The surface covered by the binder in this study is largely helical, a mixture of nonpolar and charged side chains bordered by loops. It belongs to a DUF1476 family protein from Rhodobacterales, and the binder is a nanobody of 113 residues. All structures here are models, and the effect of each mutation on binding is computed rather than measured.

Target sequence, possibly a single domain of the protein: MTTFDDREAAFENKFAHDETMKFAATARACKRVALWVARCLGMGREDAENYAQNLMMDDIHEAGHSDFMARLRQDLRGRIPDADLHRKMDEELATAMDEIQSDPSLNPA

Starting nanobody: EVQLVESGGGVVQPGGSLRLSCVASRILSSLIVMAWYRQTPGNQRDWLATIITGDRKYYADSVKGRFTVSRDNAKNTVYLQMNSLRPEDTALYYCRDLADLYWGQGTLVTVSS

A model of the two together, with the target as the first chain:
Amino acid sequence: MTTFDDREAAFENKFAHDETMKFAATARACKRVALWVARCLGMGREDAENYAQNLMMDDIHEAGHSDFMARLRQDLRGRIPDADLHRKMDEELATAMDEIQSDPSLNPA
Amino acid sequence: EVQLVESGGGVVQPGGSLRLSCVASRILSSLIVMAWYRQTPGNQRDWLATIITGDRKYYADSVKGRFTVSRDNAKNTVYLQMNSLRPEDTALYYCRDLADLYWGQGTLVTVSS
Repeated sequence: MTTFDDREAAFENKFAHDETMKFAATARACKRVALWVARCLGMGREDAENYAQNLMMDDIHEAGHSDFMARLRQDLRGRIPDADLHRKMDEELATAMDEIQSDPSLNPA
Repeated sequence: EVQLVESGGGVVQPGGSLRLSCVASRILSSLIVMAWYRQTPGNQRDWLATIITGDRKYYADSVKGRFTVSRDNAKNTVYLQMNSLRPEDTALYYCRDLADLYWGQGTLVTVSS
């Protein structure tokens, strides 16, 4: 039986889940950008993974990822133009969101 | 190769408690954003809880106050503490790595008297 309060709770539940999926898309994109940057910096696989994880754990939060981007710029020391870094991030965000929204295991037919 | 392995399921009486564990492969898991879902036969998987870096936690309304998600990064493990269990909590429980989109195989929880 659905009351007005039950309908509002169901909407808020879906909204909360969708917000965590948006954060997941951000985390997925940030991981890929950080690994790409680590490769530009000449890191080996294990070091690159540690670099990316530390940045994501420290500098990604619900308010945004500007600190994450600032840390990447600082570490790059001009090896990649800012515009190219931001373009890479925008591309990876779009890709991550598409991958999450089209995941067939989450949305079975 | 990614492996998420859930454990801790079993049969429990109404009002009882269980603690589920999800152990992630060292090679591929970052534990940045991890979630728990459950599924009954013939239905979609229902989201229950998410934990992200900094231990921020989100819960579905149906489990708020009864379920708690947590993690132990040293053991590469995420937990779901389930209290005040009800027969409608009977389901196959899955963990998921939301950043890399991996699922575990599931662990069965049965709540019956």

Residues are numbered sequentially along each chain, not by an antibody scheme. Each variant is built on and compared with the reference, the best design up to that point, which is initially the starting nanobody.

The first variant, I32Y, alters a CDR1 isoleucine that rests against target M56. In its presence, predicted binding appears essentially unaffected, and the reference stands. The tyrosine keeps M56 and also reaches target I60, while framework contacts with target H17 and L106 disappear. The site seems to have room for a ring without rewarding it.

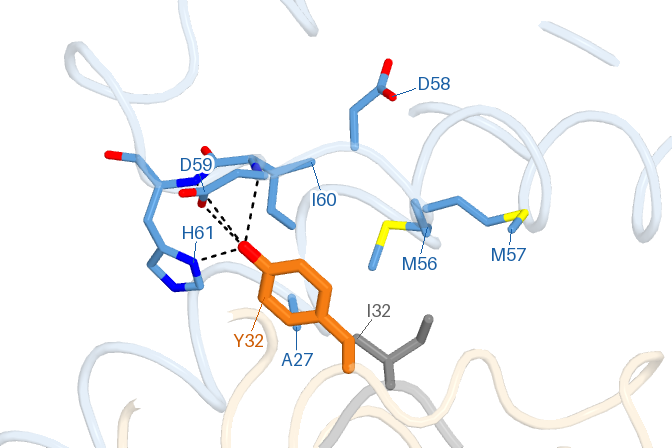
I32Y beside target M56 and I60, with the old side chain in gray, the new one in orange and target residues in blue. Only one of the repeated predictions is pictured each time, with dashes for its possible hydrogen bonds; the description keeps to bonds found in a majority of the models.

T53I replaces a CDR2 threonine that lies against target M57. With this mutation, the nanobody likely ranks above the reference as a binder, and the variant becomes the new reference. The isoleucine meets target F23 instead, and in CDR1, R26 and S29 gain backbone hydrogen bonds to target Q53. Exchanging a hydroxyl for hydrocarbon plausibly suits the aromatic face of F23, although the adjusted fit of CDR1 may also contribute.

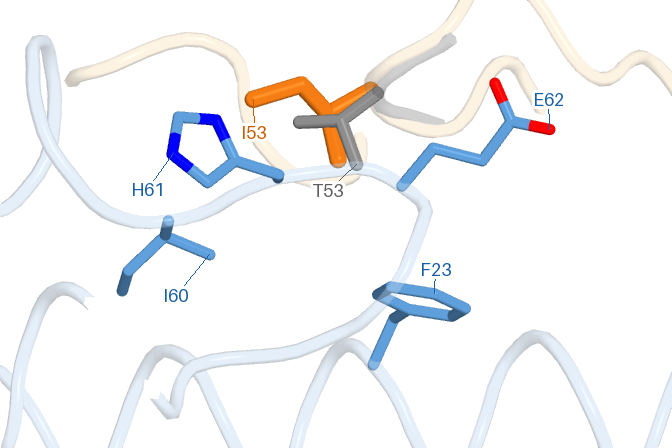
T53I near target F23, I60, H61 and E62, with the old binder laid onto the new pose.

In CDR2, Y58 spreads across target F15, A16 and E19. As a variant of the reference, Y58M is predicted to be a weaker binder and is set aside. Methionine retains only A16, and nearby binder I52 loses touch with E19. A slender, flexible chain probably cannot cover this stretch of helix as a broad ring does.

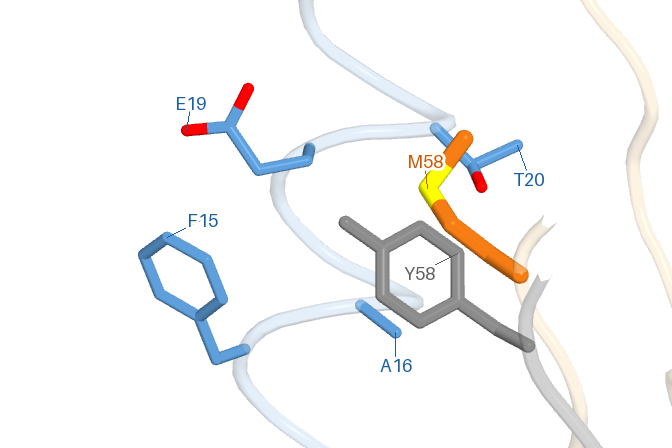
Y58M with target F15, A16, E19 and T20.

A99V enlarges a CDR3 alanine that touches target A27 and forms a backbone hydrogen bond with target R28. The computed call is no appreciable difference, so alanine stays. Valine preserves both interactions and adds target K31, but the CDR1 hydrogen bonds to target Q53 are lost. Gains and losses may roughly cancel.

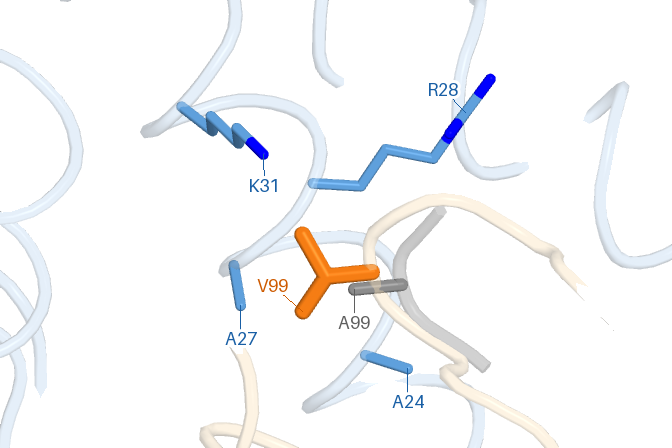
A99V with target A24, A27, R28 and K31.

L101W changes a CDR3 leucine that leans on target R28. This variant's engagement with the target likely fades, and the leucine is retained. Tryptophan touches target E99, I100 and D103 as well as R28, so the contacts alone do not explain the decline. A large, rigid ring may sit awkwardly among these mostly charged neighbours.

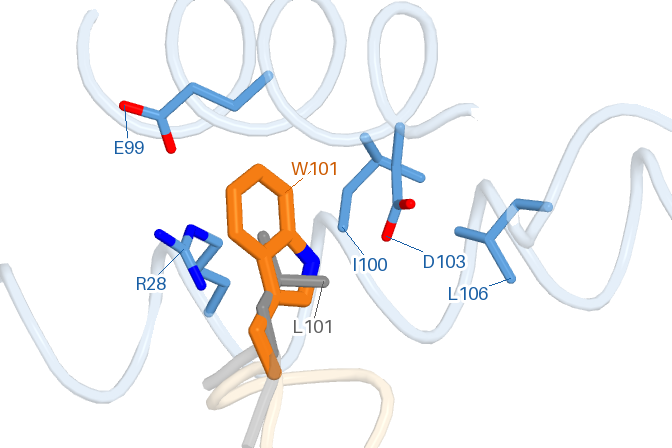
L101W with target R28, E99, I100, D103 and L106.

A99Y returns to the alanine beside target A27 and R28. In the presence of this mutation, predicted binding appears greatly diminished, and the variant is dropped. Tyrosine contacts target A27, R28 and K31 and keeps the backbone hydrogen bond, but the nanobody shifts its pose and CDR1 loses its bonds to target Q53. Given the result with valine, the space seems to admit modest growth but not an aromatic ring.

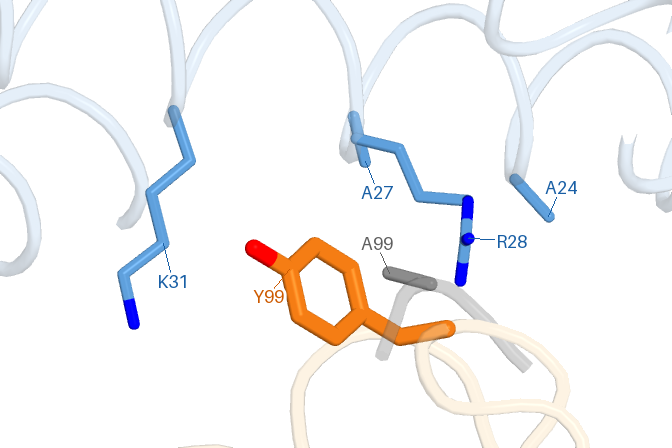
A99Y with target A24, A27, R28 and K31.

D100A removes a CDR3 aspartate that forms a salt bridge with target K31. With D100A, the nanobody likely ranks above the reference, and it takes over that role, carrying T53I with it. The backbone of A100 now hydrogen-bonds to target R28, the backbone of binder I27 bonds to K31, and binder I53 reaches target H61. An exposed salt bridge often yields little once the cost of shedding water is paid, and removing this one may free K31 for CDR1 while letting CDR3 settle against R28.

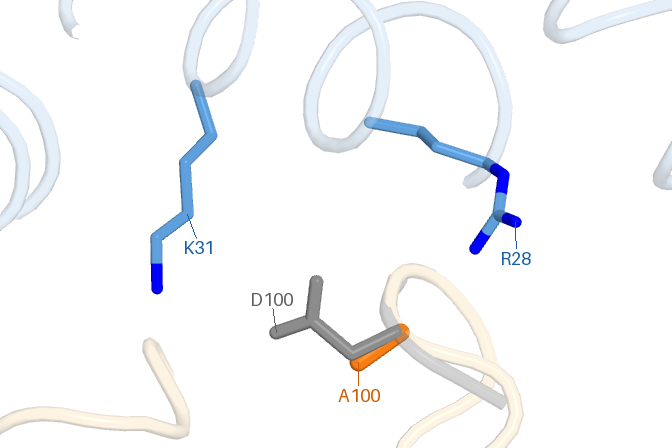
D100A with target R28 and K31.

R56K exchanges one positive side chain for another in CDR2, where the arginine only grazes target F15 and E19. The variant is predicted to be about as effective a binder as the reference, which is unchanged. Lysine forms a salt bridge with E19, but an ion pair at the edge of the interface probably offers little over hydration.

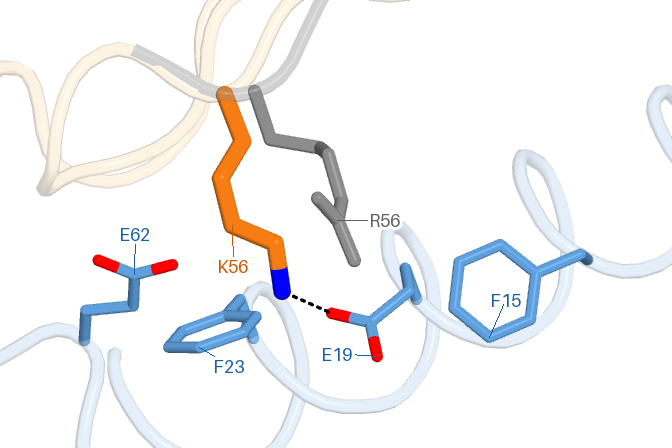
R56K with target F15, E19, F23 and E62.

L28F alters a CDR1 leucine in only marginal contact with target K31. The computed call is a tie, and the mutation is not adopted. Phenylalanine is just as loosely associated with K31, suggesting that the extra bulk finds little surface to cover.

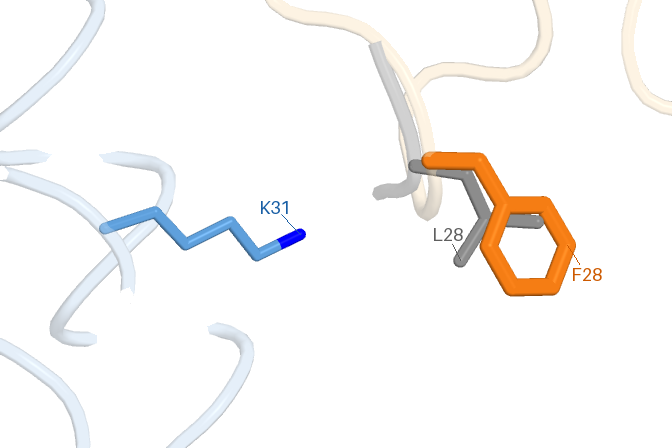
L28F with target K31.

D55G concerns a CDR2 aspartate with no persistent contact with the target. The variant's engagement likely weakens, so the aspartate remains. Glycine makes no lasting contact either, leaving the result unexplained by the interface. One possibility is that the added flexibility unsettles the loop carrying binder I52 and I53.

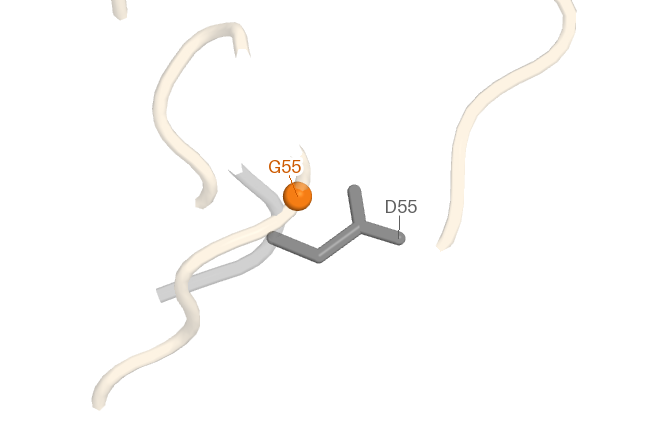
D55G, with no target residue close enough to be drawn.

I32G removes the CDR1 side chain that, in the current reference, lies against target A27 and I60. In the presence of I32G, predicted binding appears sharply reduced, and the isoleucine is kept. Glycine holds neither contact, and the bond from binder I27 to target K31 is also lost. Since tyrosine was tolerated earlier, this position seems to need nonpolar bulk more than one exact shape.

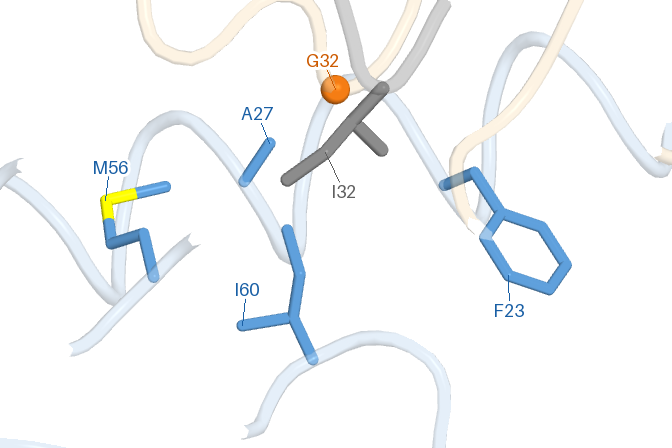
I32G with target F23, A27, M56 and I60.

G54S adds a side chain to a CDR2 glycine that just brushes target E62. With serine here, the nanobody likely ranks below the reference, which stands. S54 makes firmer contact with E62, but neighbouring binder I53 loses target H61. Even a small side chain may crowd the target loop, or disfavor a backbone turn that glycine adopts easily.

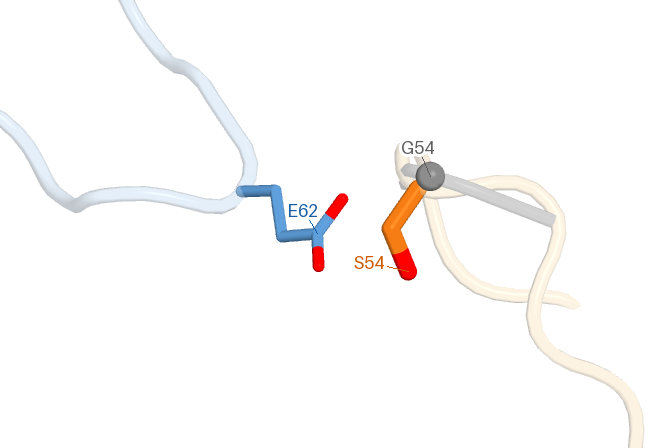
G54S with target E62.

I27L changes a CDR1 residue whose backbone hydrogen-bonds to target K31. As a variant of the reference, it is expected to bind about equally well and is not carried forward. Leucine preserves the bond and adds contact with target E49. The tie is consistent with a main-chain interaction that either isomer can supply.

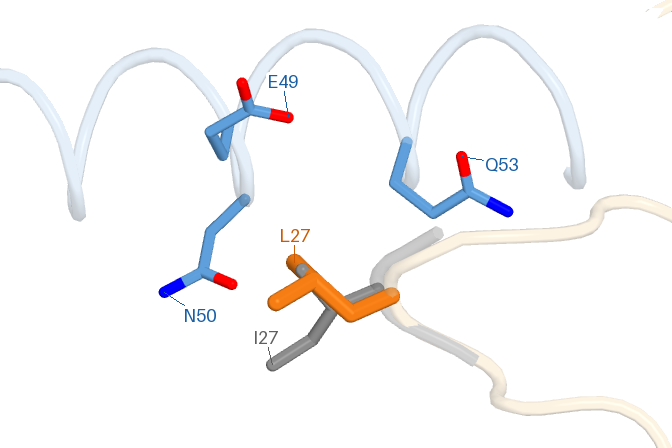
I27L with target E49, N50 and Q53.

R26S shortens a CDR1 arginine that makes a backbone hydrogen bond with target Q53. The computed call is worse, and arginine is retained. Serine keeps that bond, while the bond to target K31 passes from the backbone of binder I27 to that of L28. This rearrangement of the loop, or the lost positive charge near an acidic target, could be responsible, but the contacts do not settle the matter.

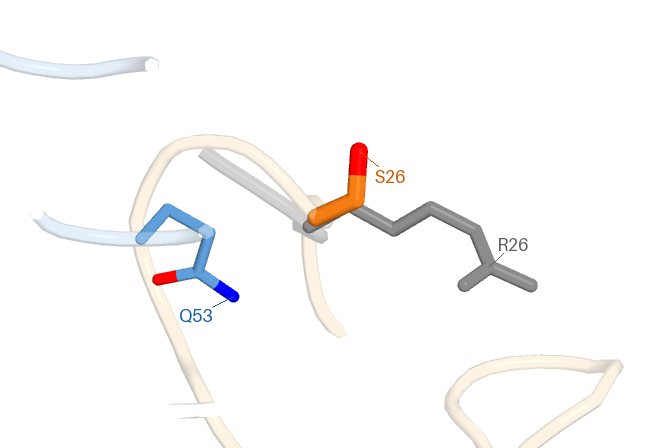
R26S with target Q53.

L101Y replaces the CDR3 leucine, which now nestles against target R28, I100 and D103. The variant's engagement with the target likely falls steeply, and it is discarded. Tyrosine keeps R28 and D103 but loses I100, and the backbone bonds from binder A100 to R28 and from binder I27 to target K31 both vanish. As with tryptophan, an aromatic ring seems a poorer fit here than leucine.

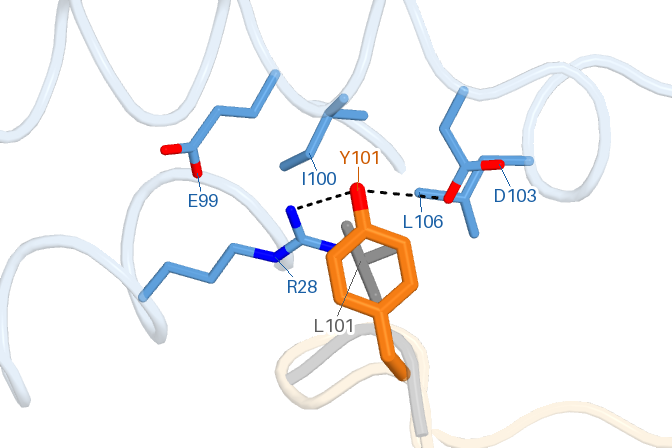
L101Y with target R28, E99, I100, D103 and L106.

R96N alters the arginine at the base of CDR3, which forms a salt bridge with target D103. In the presence of R96N, predicted binding appears much diminished, so the reference holds. Asparagine, short and neutral, only skims target L106, and framework Y37 loses target S105. Unlike the ion pairs seen at binder positions 56 and 100, this one appears valuable, perhaps because it secures the target's C-terminal loop.

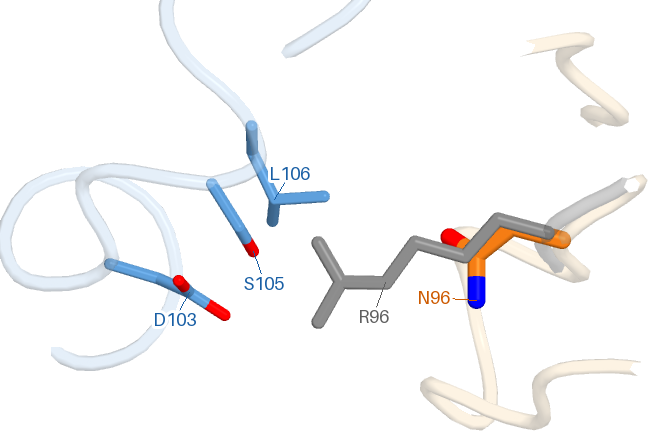
R96N with target D103, S105 and L106.

L98Y changes a CDR3 leucine in contact with target L106. With this mutation, the nanobody likely ranks below the reference, and the leucine stays. Tyrosine keeps L106 and extends to target T20, but binder A100 loses its backbone bond to target R28. Accommodating the ring may displace the adjacent part of CDR3.

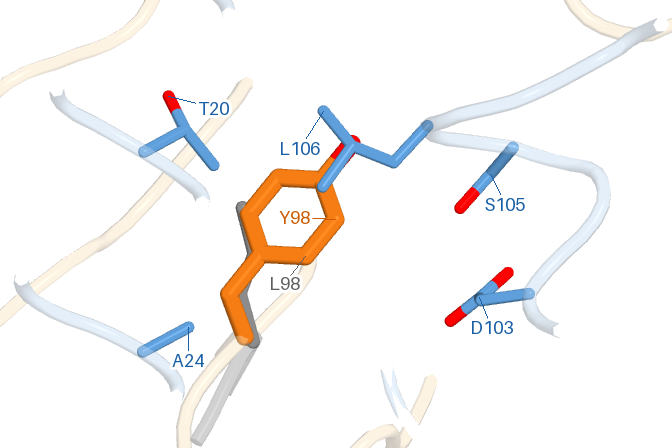
L98Y with target T20, A24, D103, S105 and L106.

L101W is examined again, now in the D100A background, where the leucine contacts target R28, I100 and D103. As a variant of this reference, it is predicted to be a far weaker binder and is rejected. Tryptophan keeps those partners and adds target E99, yet the backbone bonds of binder I27 and A100 are lost, just as with tyrosine. The penalty may be larger than before because the ring now disrupts interactions that arrived with D100A.

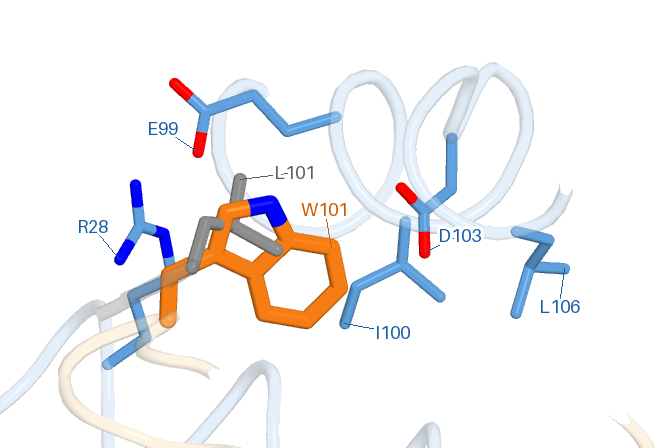
L101W in the D100A background, with target R28, E99, I100, D103 and L106.

The best design overall is T53I+D100A. It is predicted to bind far better than the starting nanobody, although its modelled interface is only moderately confident.

Final sequence: EVQLVESGGGVVQPGGSLRLSCVASRILSSLIVMAWYRQTPGNQRDWLATIIIGDRKYYADSVKGRFTVSRDNAKNTVYLQMNSLRPEDTALYYCRDLAALYWGQGTLVTVSS

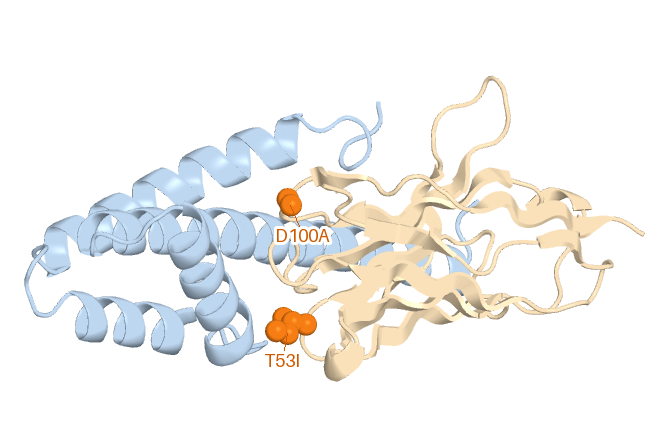
The final complex, with the target in pale blue, the binder in pale orange and the side chains that differ from the start as orange spheres.

Taken together, the predictions favor a binder that covers the target's nonpolar surface with well-fitted side chains. They favor isoleucine over threonine at binder position 53, against target F23 and H61, substantial nonpolar bulk at 32, against target A27 and I60, and tyrosine at 58, across target F15, A16 and E19. Target R28, K31 and Q53 are engaged through hydrogen bonds to the backbone of CDR1 and CDR3, an arrangement that goes with a small residue at binder position 99 and alanine rather than aspartate at 100. The salt bridge that appears worth keeping joins binder R96 to target D103.

The models disfavor aromatic rings at binder positions 98, 99 and 101, preferring leucine at 98 and 101. They also argue against glycine at 32 or 55 and serine in place of R26 or G54, whereas conservative changes at 27, 28 and 56 make little difference. On this surface, extra contacts are not expected to help when they cost the loops their backbone hydrogen bonds.